# Editing a nanobody against an ABM domain-containing protein

The target is an ABM domain-containing protein from a Gammaproteobacteria bacterium.

Target sequence: MIIVNAKLETNSSNISKIKSEVELIEKETLLEEGCQDYAFSVELNNPNVIRITEKWDNQKALEAHFTTPHMIRFQSVLSDNPVDKITAFFYEAKEVSPQGLDMEAFE

Starting nanobody, numbered sequentially: QVQLVESGGGLVQPRGSLRLSCAASGFTGTIFRTSWYRQAPGKEREMVSTISWNSRDINYSDSVKGRFTISRDNAKNTVYLHMNSLKPEDTAVYYCNAGYDLLFPWGQGTQVTVSS

Folding the sequences together gives this model.
Amino acid sequence: MIIVNAKLETNSSNISKIKSEVELIEKETLLEEGCQDYAFSVELNNPNVIRITEKWDNQKALEAHFTTPHMIRFQSVLSDNPVDKITAFFYEAKEVSPQGLDMEAFE
Amino acid sequence: QVQLVESGGGLVQPRGSLRLSCAASGFTGTIFRTSWYRQAPGKEREMVSTISWNSRDINYSDSVKGRFTISRDNAKNTVYLHMNSLKPEDTAVYYCNAGYDLLFPWGQGTQVTVSS
Repeated sequence: MIIVNAKLETNSSNISKIKSEVELIEKETLLEEGCQDYAFSVELNNPNVIRITEKWDNQKALEAHFTTPHMIRFQSVLSDNPVDKITAFFYEAKEVSPQGLDMEAFE
Repeated sequence: QVQLVESGGGLVQPRGSLRLSCAASGFTGTIFRTSWYRQAPGKEREMVSTISWNSRDINYSDSVKGRFTISRDNAKNTVYLHMNSLKPEDTAVYYCNAGYDLLFPWGQGTQVTVSS
């Protein structure tokens, strides 16, 4: 399972310009095979910061995502409306249960 | 602004070596996939090599296999192209790009010239 945590630092004018395209990319991405979660959020205490949370079955699903028409279109929108800074990290992860989280094997 | 910056080009003799660097600015973290391209005068831009974020998926064009090596330094957020056994045919402007991430515009490139 791949987890993506990304952050876009920008401004309110940029956010207004891209907001409808964010709604479209979220809807279309959630229909992709292997997409478990995909959401853009604005920080409650810093509304010029967008957080992006993604959850993918595997690396192959995420690679396919970057070649989709909706991702290519969204990247063009961001190229025309650039943000100030991007932060992105990728994690290979296994989902765990808090009640079952002990020293036993996770098999 | 978010950008990729190429460097390390120059004039080199045949069979010589160069190391090109691709550094990200305005970005923190890991780029999902970085690719090197080149464009010779009068030719279209062609892919040379590509590397995934975890360095597990690496590819080379047939024209450079065995001579060029792509690598990643995560601490410096930099991708390298180590070019060995250079030929006059390798003369081109070399560009790096985030192949699956179009948030990075094309940079200025770095000129590599192999004199005959």

Every structure and binding effect described here is predicted by computation, not measured.

## Trial 1: G99E

The binder's G99, in CDR3, has no steady contact with the target. Replacing it with glutamate is predicted to be beneficial, and G99E enters the parent sequence. E99 rests against target F66 and the pose shifts: binder Y100 reaches target I86, which binder V2, G26 and F27 release. The gain may come from this repositioning as much as from the new side chain.

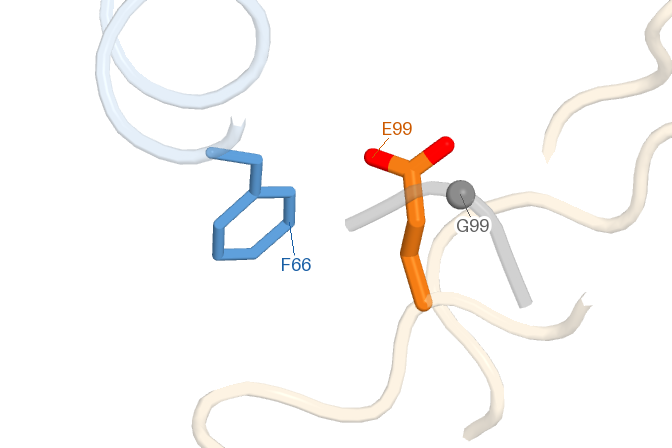
G99E near target F66, with the old binder laid onto the new pose, the old side chain gray, the new one orange and target residues blue. In every panel, a dashed line is a polar contact in that particular model; only those that persist from model to model count as bonds in the text.

## Trial 2: Y100F

Binder Y100 lies along the target strand at I86, T87 and A88, hydrogen bonding to its backbone. Removing the hydroxyl is predicted to be neutral, so the parent stands. F100 loses the hydrogen bonds but covers the same residues, suggesting that the ring matters more than the hydroxyl.

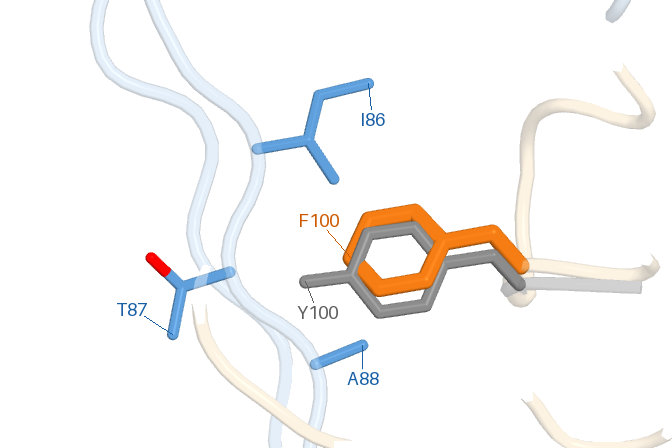
Y100F beside target I86, T87 and A88.

## Trial 3: G29Q

In CDR1, binder G29 only grazes target A88 and F89. Glutamine here is predicted to destabilize the complex and is dropped. Q29 contacts both residues more fully, but binder T30 loses its backbone hydrogen bond to target A88. The side chain probably disturbs the loop's fit along the strand.

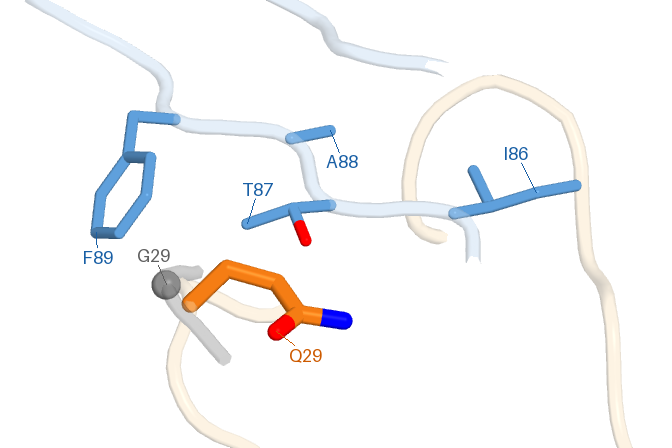
G29Q with target I86, T87, A88 and F89.

## Trial 4: G29S

A smaller residue, serine, now replaces the same glycine beside target A88 and F89. The edit is predicted to be strongly deleterious and is discarded, even though S29 touches target T87, A88 and F89 and hydrogen bonds to the A88 backbone. Since serine fares worse than glutamine, bulk alone is a poor explanation. The loop may need a backbone shape that glycine adopts most easily.

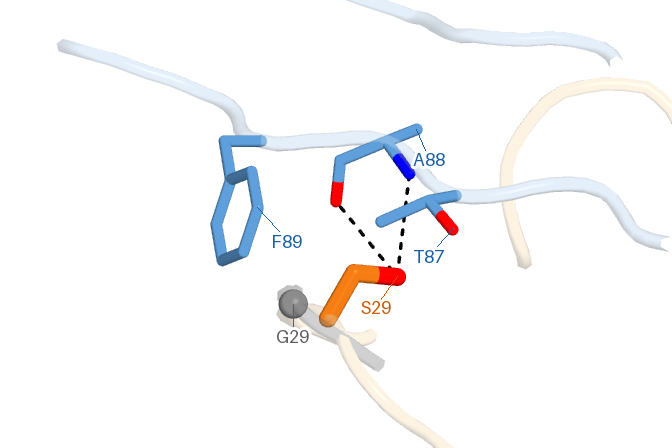
G29S with target T87, A88 and F89.

## Trial 5: L102F

Binder L102 sits in a hydrophobic pocket formed by target L8, F40, I52, M71, F74 and L78, and its backbone hydrogen bonds to target Q75. Phenylalanine is predicted to be harmless but no help, and the parent keeps leucine. F102 trades target L8 for Y38 and loses the hydrogen bond. The pocket seems to accept extra bulk without rewarding it.

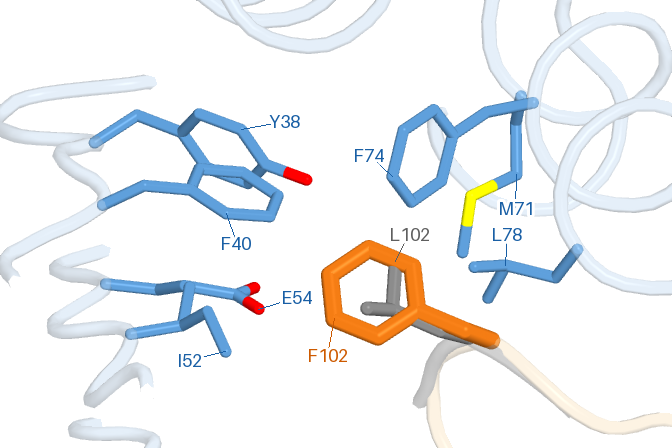
L102F among target Y38, F40, I52, M71, F74 and L78.

## Trial 6: T30P, Y100N and F104I

Binder T30 pairs with the target's A88 backbone and touches F90. Binder Y100 covers target I86 to A88, and binder F104 meets target F66, M71 and Q75. Together the edits are predicted to be harmful, and the set is rejected. P30, lacking an amide hydrogen, loses the backbone bond, while N100 hardly reaches the strand. I104 keeps target F66 and Q75. The losses along the strand are plausible causes, though neither is isolated.

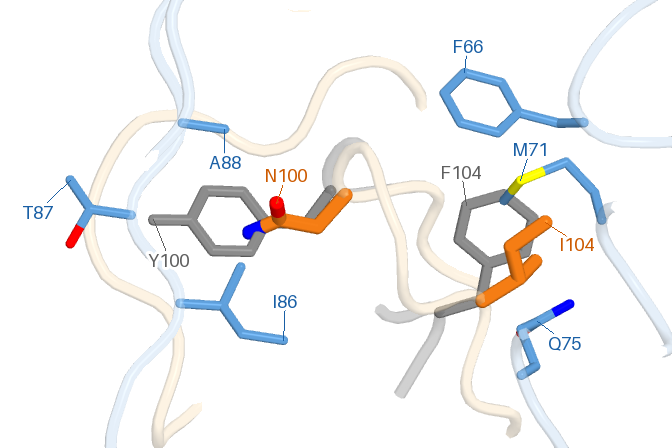
F104I and Y100N with target F66, M71, Q75, I86, T87 and A88.

## Trial 7: R56H

Binder R56, in CDR2, forms a salt bridge with target E92. Histidine is predicted to be neutral and is not adopted. H56 makes no lasting target contact, so the bridge appears dispensable, as solvent-exposed ion pairs often are.

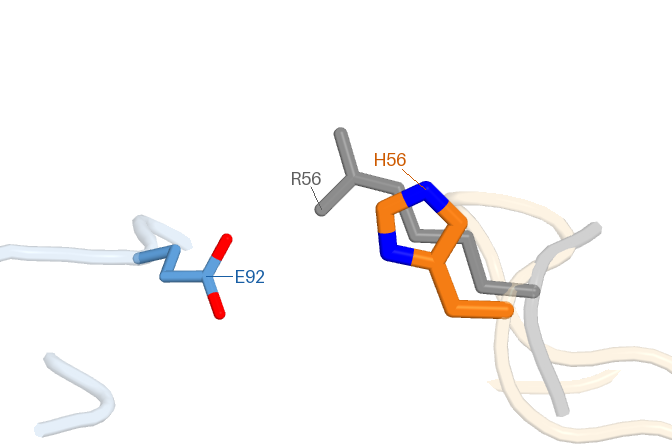
R56H near target E92.

## Trial 8: T28E, E99K and F104I

Binder T28 touches target T87 and pairs with the A88 backbone. Binder E99 and F104 both contact target F66, with F104 also reaching M71 and Q75. The combination is predicted to leave stability about unchanged, and the parent stays. E28 forms a salt bridge with target K85, and K99 with target E63, while binder L102 loses target M71 and Q75. Gains and losses may cancel, or all may be small.

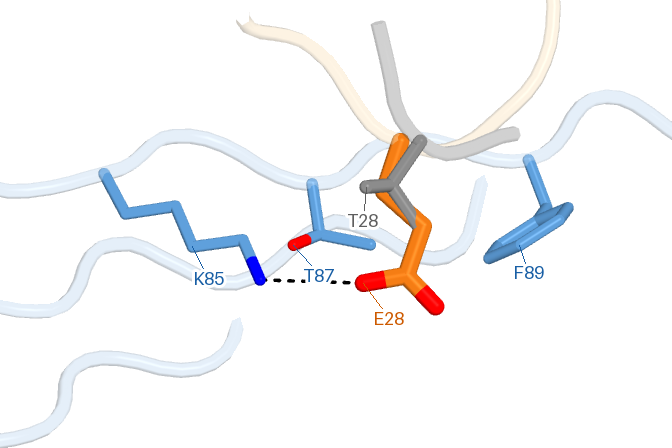
T28E with target K85, T87 and F89.

## Trial 9: T28E

This time only binder T28, which contacts target T87 and A88, is changed. Alone, T28E is predicted to stabilize the complex, and it joins the parent. E28 lies against target T87 and F89, with no salt bridge to K85 in this model, and both it and binder T30 lose their backbone bonds to target A88. These contacts do not readily explain the gain.

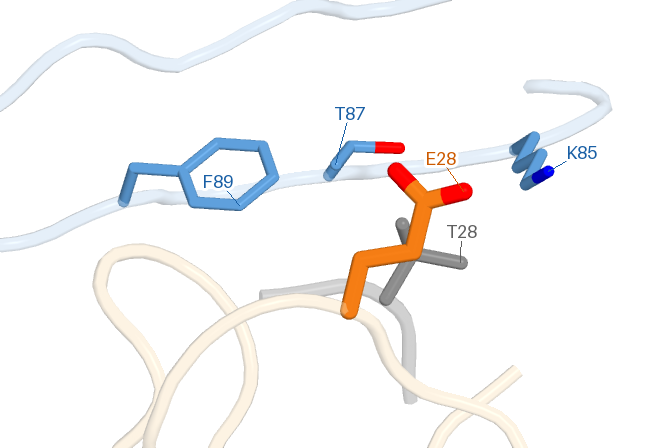
T28E on its own, with target K85, T87 and F89.

## Trial 10: R56S, E99H and D101A

Binder R56 has no steady contact in the current parent, and binder E99 touches target F66. Binder D101 contacts target F90 and sits near the like charge of target E54. The trio is predicted to be deleterious and is set aside. S56 hydrogen bonds to target Q59, H99 keeps F66, and A101 only brushes its neighbors. Alanine removes the repulsion but may leave space unfilled, although either other edit could be responsible.

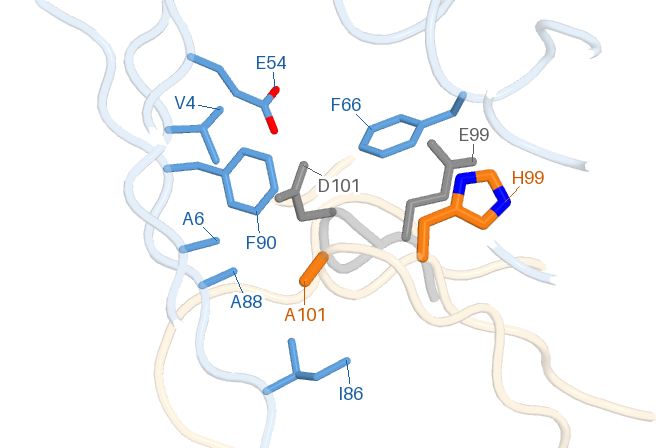
D101A and E99H with target V4, A6, E54, F66, I86, A88 and F90.

## Trial 11: Y100F, D101V and F104I

Binder Y100 contacts target T87 and A88, binder D101 remains near target E54, and binder F104 touches target F66 and Q75. This set is predicted to be helpful, and all three edits are carried forward. F100 covers target I86 and A88, V101 nestles against A6 and A88, and I104 adds a backbone hydrogen bond to Q75. Binder E28 and T30 again pair with the target strand's backbone. Swapping a repelled carboxylate for a nonpolar group that fills the site is an attractive explanation, but D101V is not tested alone.

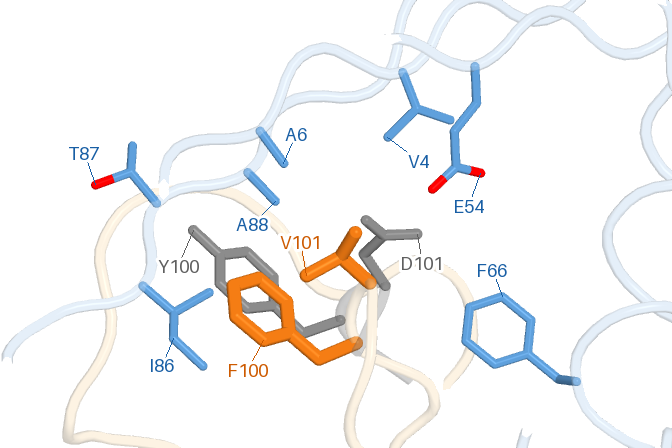
D101V and Y100F with target V4, A6, E54, F66, I86, T87 and A88.

## Trial 12: I31V, I104Q and P105Y

Binder I31 skims target F90, and binder P105 skims Q75. Binder I104 lies against target F66 and Q75, with a backbone bond to the latter. These edits are predicted to destabilize the complex severely, and none is kept. V31 has no steady contact, Y105 scarcely meets target I86, and Q104 largely gives up F66 and Q75. Losing the nonpolar contact at 104 is a likely contributor, though replacing proline could also reshape the loop.

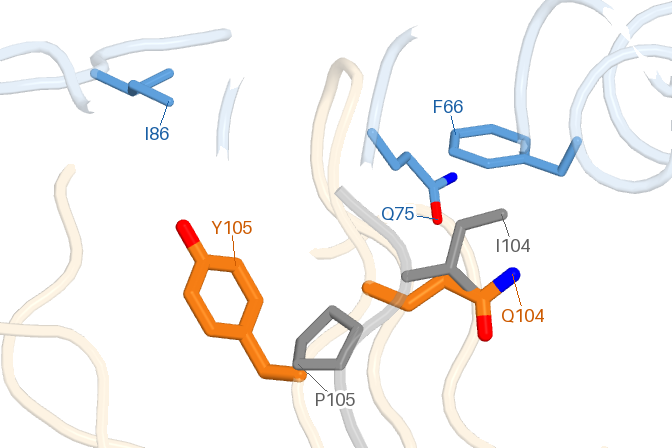
I104Q and P105Y with target F66, Q75 and I86.

## Trial 13: I31L, S52T and L102V

Binder I31 and S52 lightly touch target F90 and Q59, respectively, while binder L102 fills the hydrophobic pocket. The three edits are predicted to be beneficial and pass into the parent. L31 still just grazes F90, and V102 retains only target F74 and L78. T52 now leans on target Q59 and hydrogen bonds to it, and binder N54 bonds to target Q59 and E92. This polar network may account for the gain, but the credit belongs to the set.

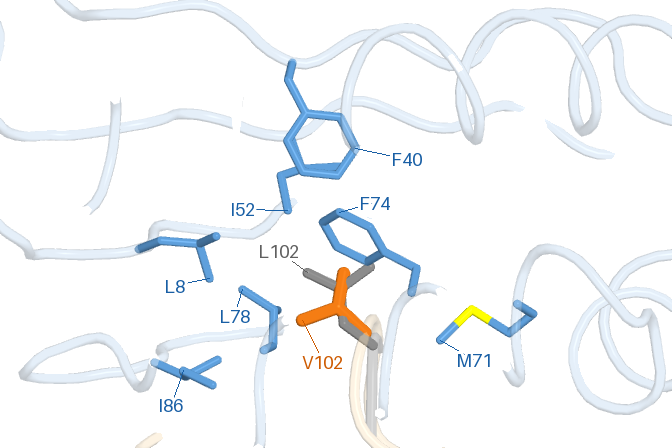
L102V with target L8, F40, I52, M71, F74, L78 and I86.

## Trial 14: N54D

Binder N54 hydrogen bonds to target Q59 and E92. Aspartate is predicted to be harmful, so asparagine stays. D54 puts a negative charge beside target E92, and binder T52 also loses target Q59. Aspartate resembles asparagine in shape but its side chain cannot donate hydrogen bonds, which, with the repulsion, probably unravels the network.

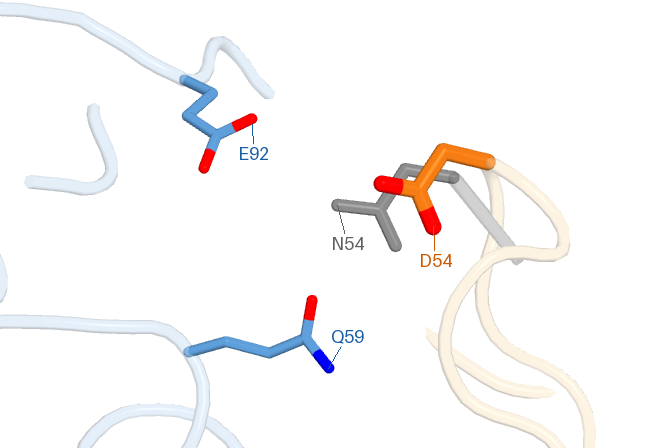
N54D with target Q59 and E92.

## Trial 15: L31R

Binder L31 makes only glancing contact with target F90. Arginine is predicted to be highly deleterious and is rejected. The variant cannot be placed reliably on the target, so its contacts offer no explanation. A long, charged side chain may fit poorly here or disturb CDR1.

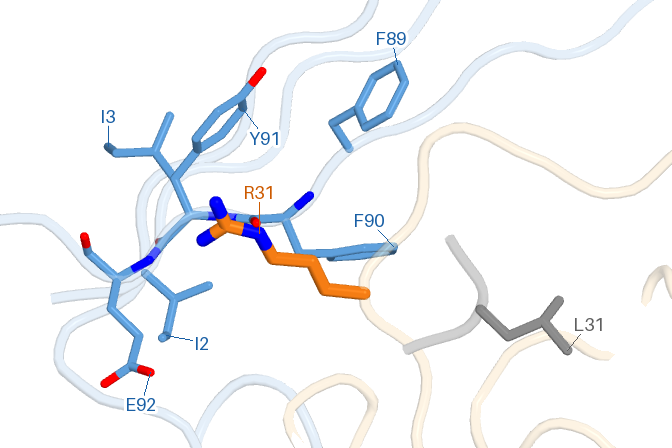
L31R laid onto the earlier design's pose, with target I2, I3, F89, F90, Y91 and E92.

## Trial 16: I104W

Binder I104 contacts target F66, M71 and Q75. Tryptophan is predicted to destabilize the complex, and the parent is unchanged. W104 keeps those contacts and the backbone bond to Q75, and adds target I72. Nothing obvious is lost, so the cause is unclear, though the large ring may be a strained fit.

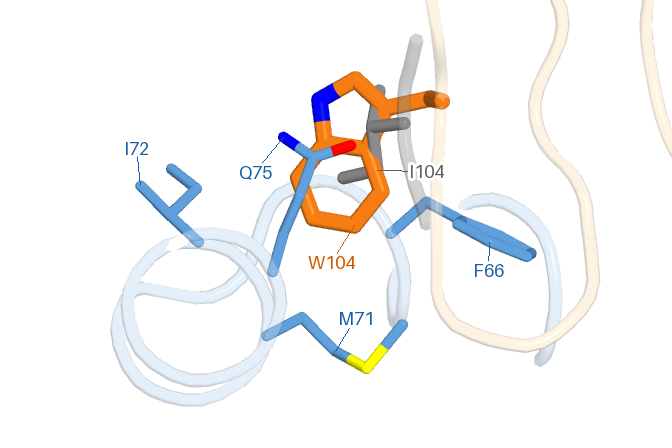
I104W with target F66, M71, I72 and Q75.

## Trial 17: E28V

Binder E28 now has a salt bridge with target K85, touches T87, and pairs with the backbone of I86 and A88. The switch to valine is predicted to be neutral, and glutamate remains. V28 loses the bridge, preserves the backbone bonds and reaches target F89. The charge therefore seems optional.

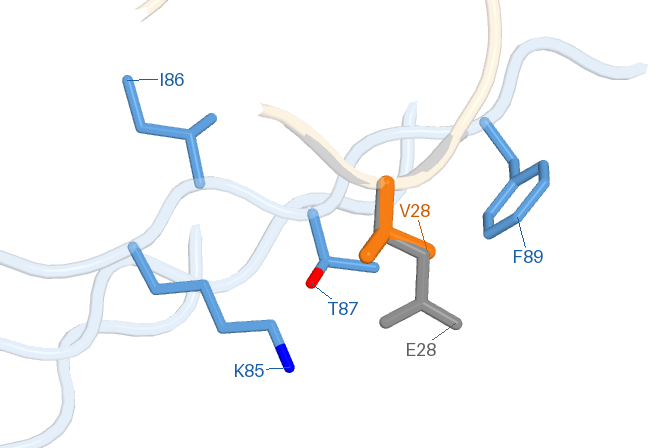
E28V with target K85, I86, T87 and F89.

## Trial 18: F32Q

Binder F32 is surrounded by target Q59, L62, E63, F66 and F90. Glutamine is predicted to be very harmful and is not retained. Q32 hydrogen bonds to Q59 but loses E63 and F66, and binder R33, T52 and W53 also lose contacts. The aromatic ring probably anchors this whole region.

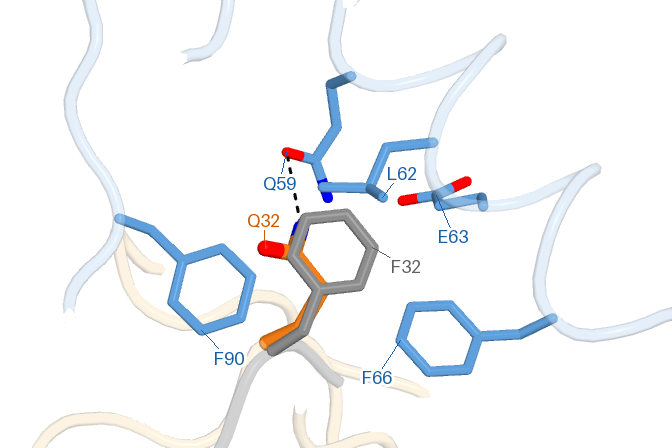
F32Q among target Q59, L62, E63, F66 and F90.

## Trial 19: G29I, W53L and F100D

Binder G29 sits lightly against target A88 and F89, binder W53 covers target F90 to E92, and binder F100 covers target I86 and A88. The combination is predicted to be strongly destabilizing and is dropped. No trustworthy pose emerges. Losing the glycine, shrinking the tryptophan and charging a nonpolar contact could each contribute.

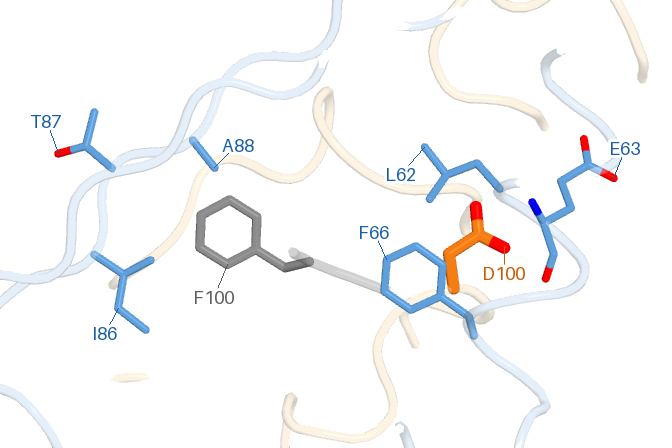
F100D laid onto the earlier design's pose, with target L62, E63, F66, I86, T87 and A88.

## The resulting design

The best design is the parent from trial 13, carrying T28E, I31L, S52T, G99E, Y100F, D101V, L102V and F104I. Its modelled interface is confident, and it is predicted to be far more favorable than the start.

Final sequence: QVQLVESGGGLVQPRGSLRLSCAASGFEGTLFRTSWYRQAPGKEREMVSTITWNSRDINYSDSVKGRFTISRDNAKNTVYLHMNSLKPEDTAVYYCNAEFVVLIPWGQGTQVTVSS

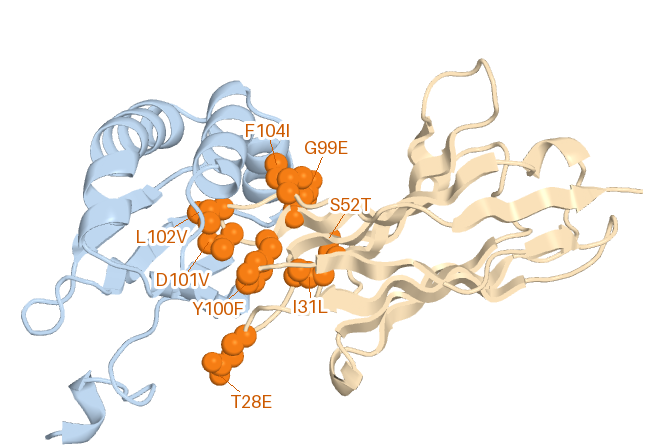
The final complex, with the target pale blue, the binder pale orange and side chains that differ from the start as orange spheres.

## What this target wants from a binder

The predictions favor an aromatic anchor at binder position 32, between target L62, F66 and F90. Nearby, binder positions 28 and 30 pair backbone to backbone with the target's I86 to A88 strand. Glycine is preferred at 29, while glutamate and valine serve about equally at 28.

In CDR3, they favor glutamate over glycine at 99, against target F66, followed by a nonpolar stretch. That means an aromatic ring at 100 over target I86 and A88, valine at 101 by A6, hydrophobic residues at 102 and 103 by L78, and isoleucine at 104 by F66 and Q75. The valines and isoleucine arrived in groups, so their individual worth is less certain.

In CDR2, the favored design has neutral hydrogen-bonding side chains at 52 and 54 facing target Q59 and E92, with binder W53 over target F90. The salt bridges from binder positions 28 and 56 appear expendable.

The predictions argue against replacing G29, and against arginine at 31, glutamine at 32, negative charge at 54 and tryptophan at 104. Added contacts alone do not make a design better here.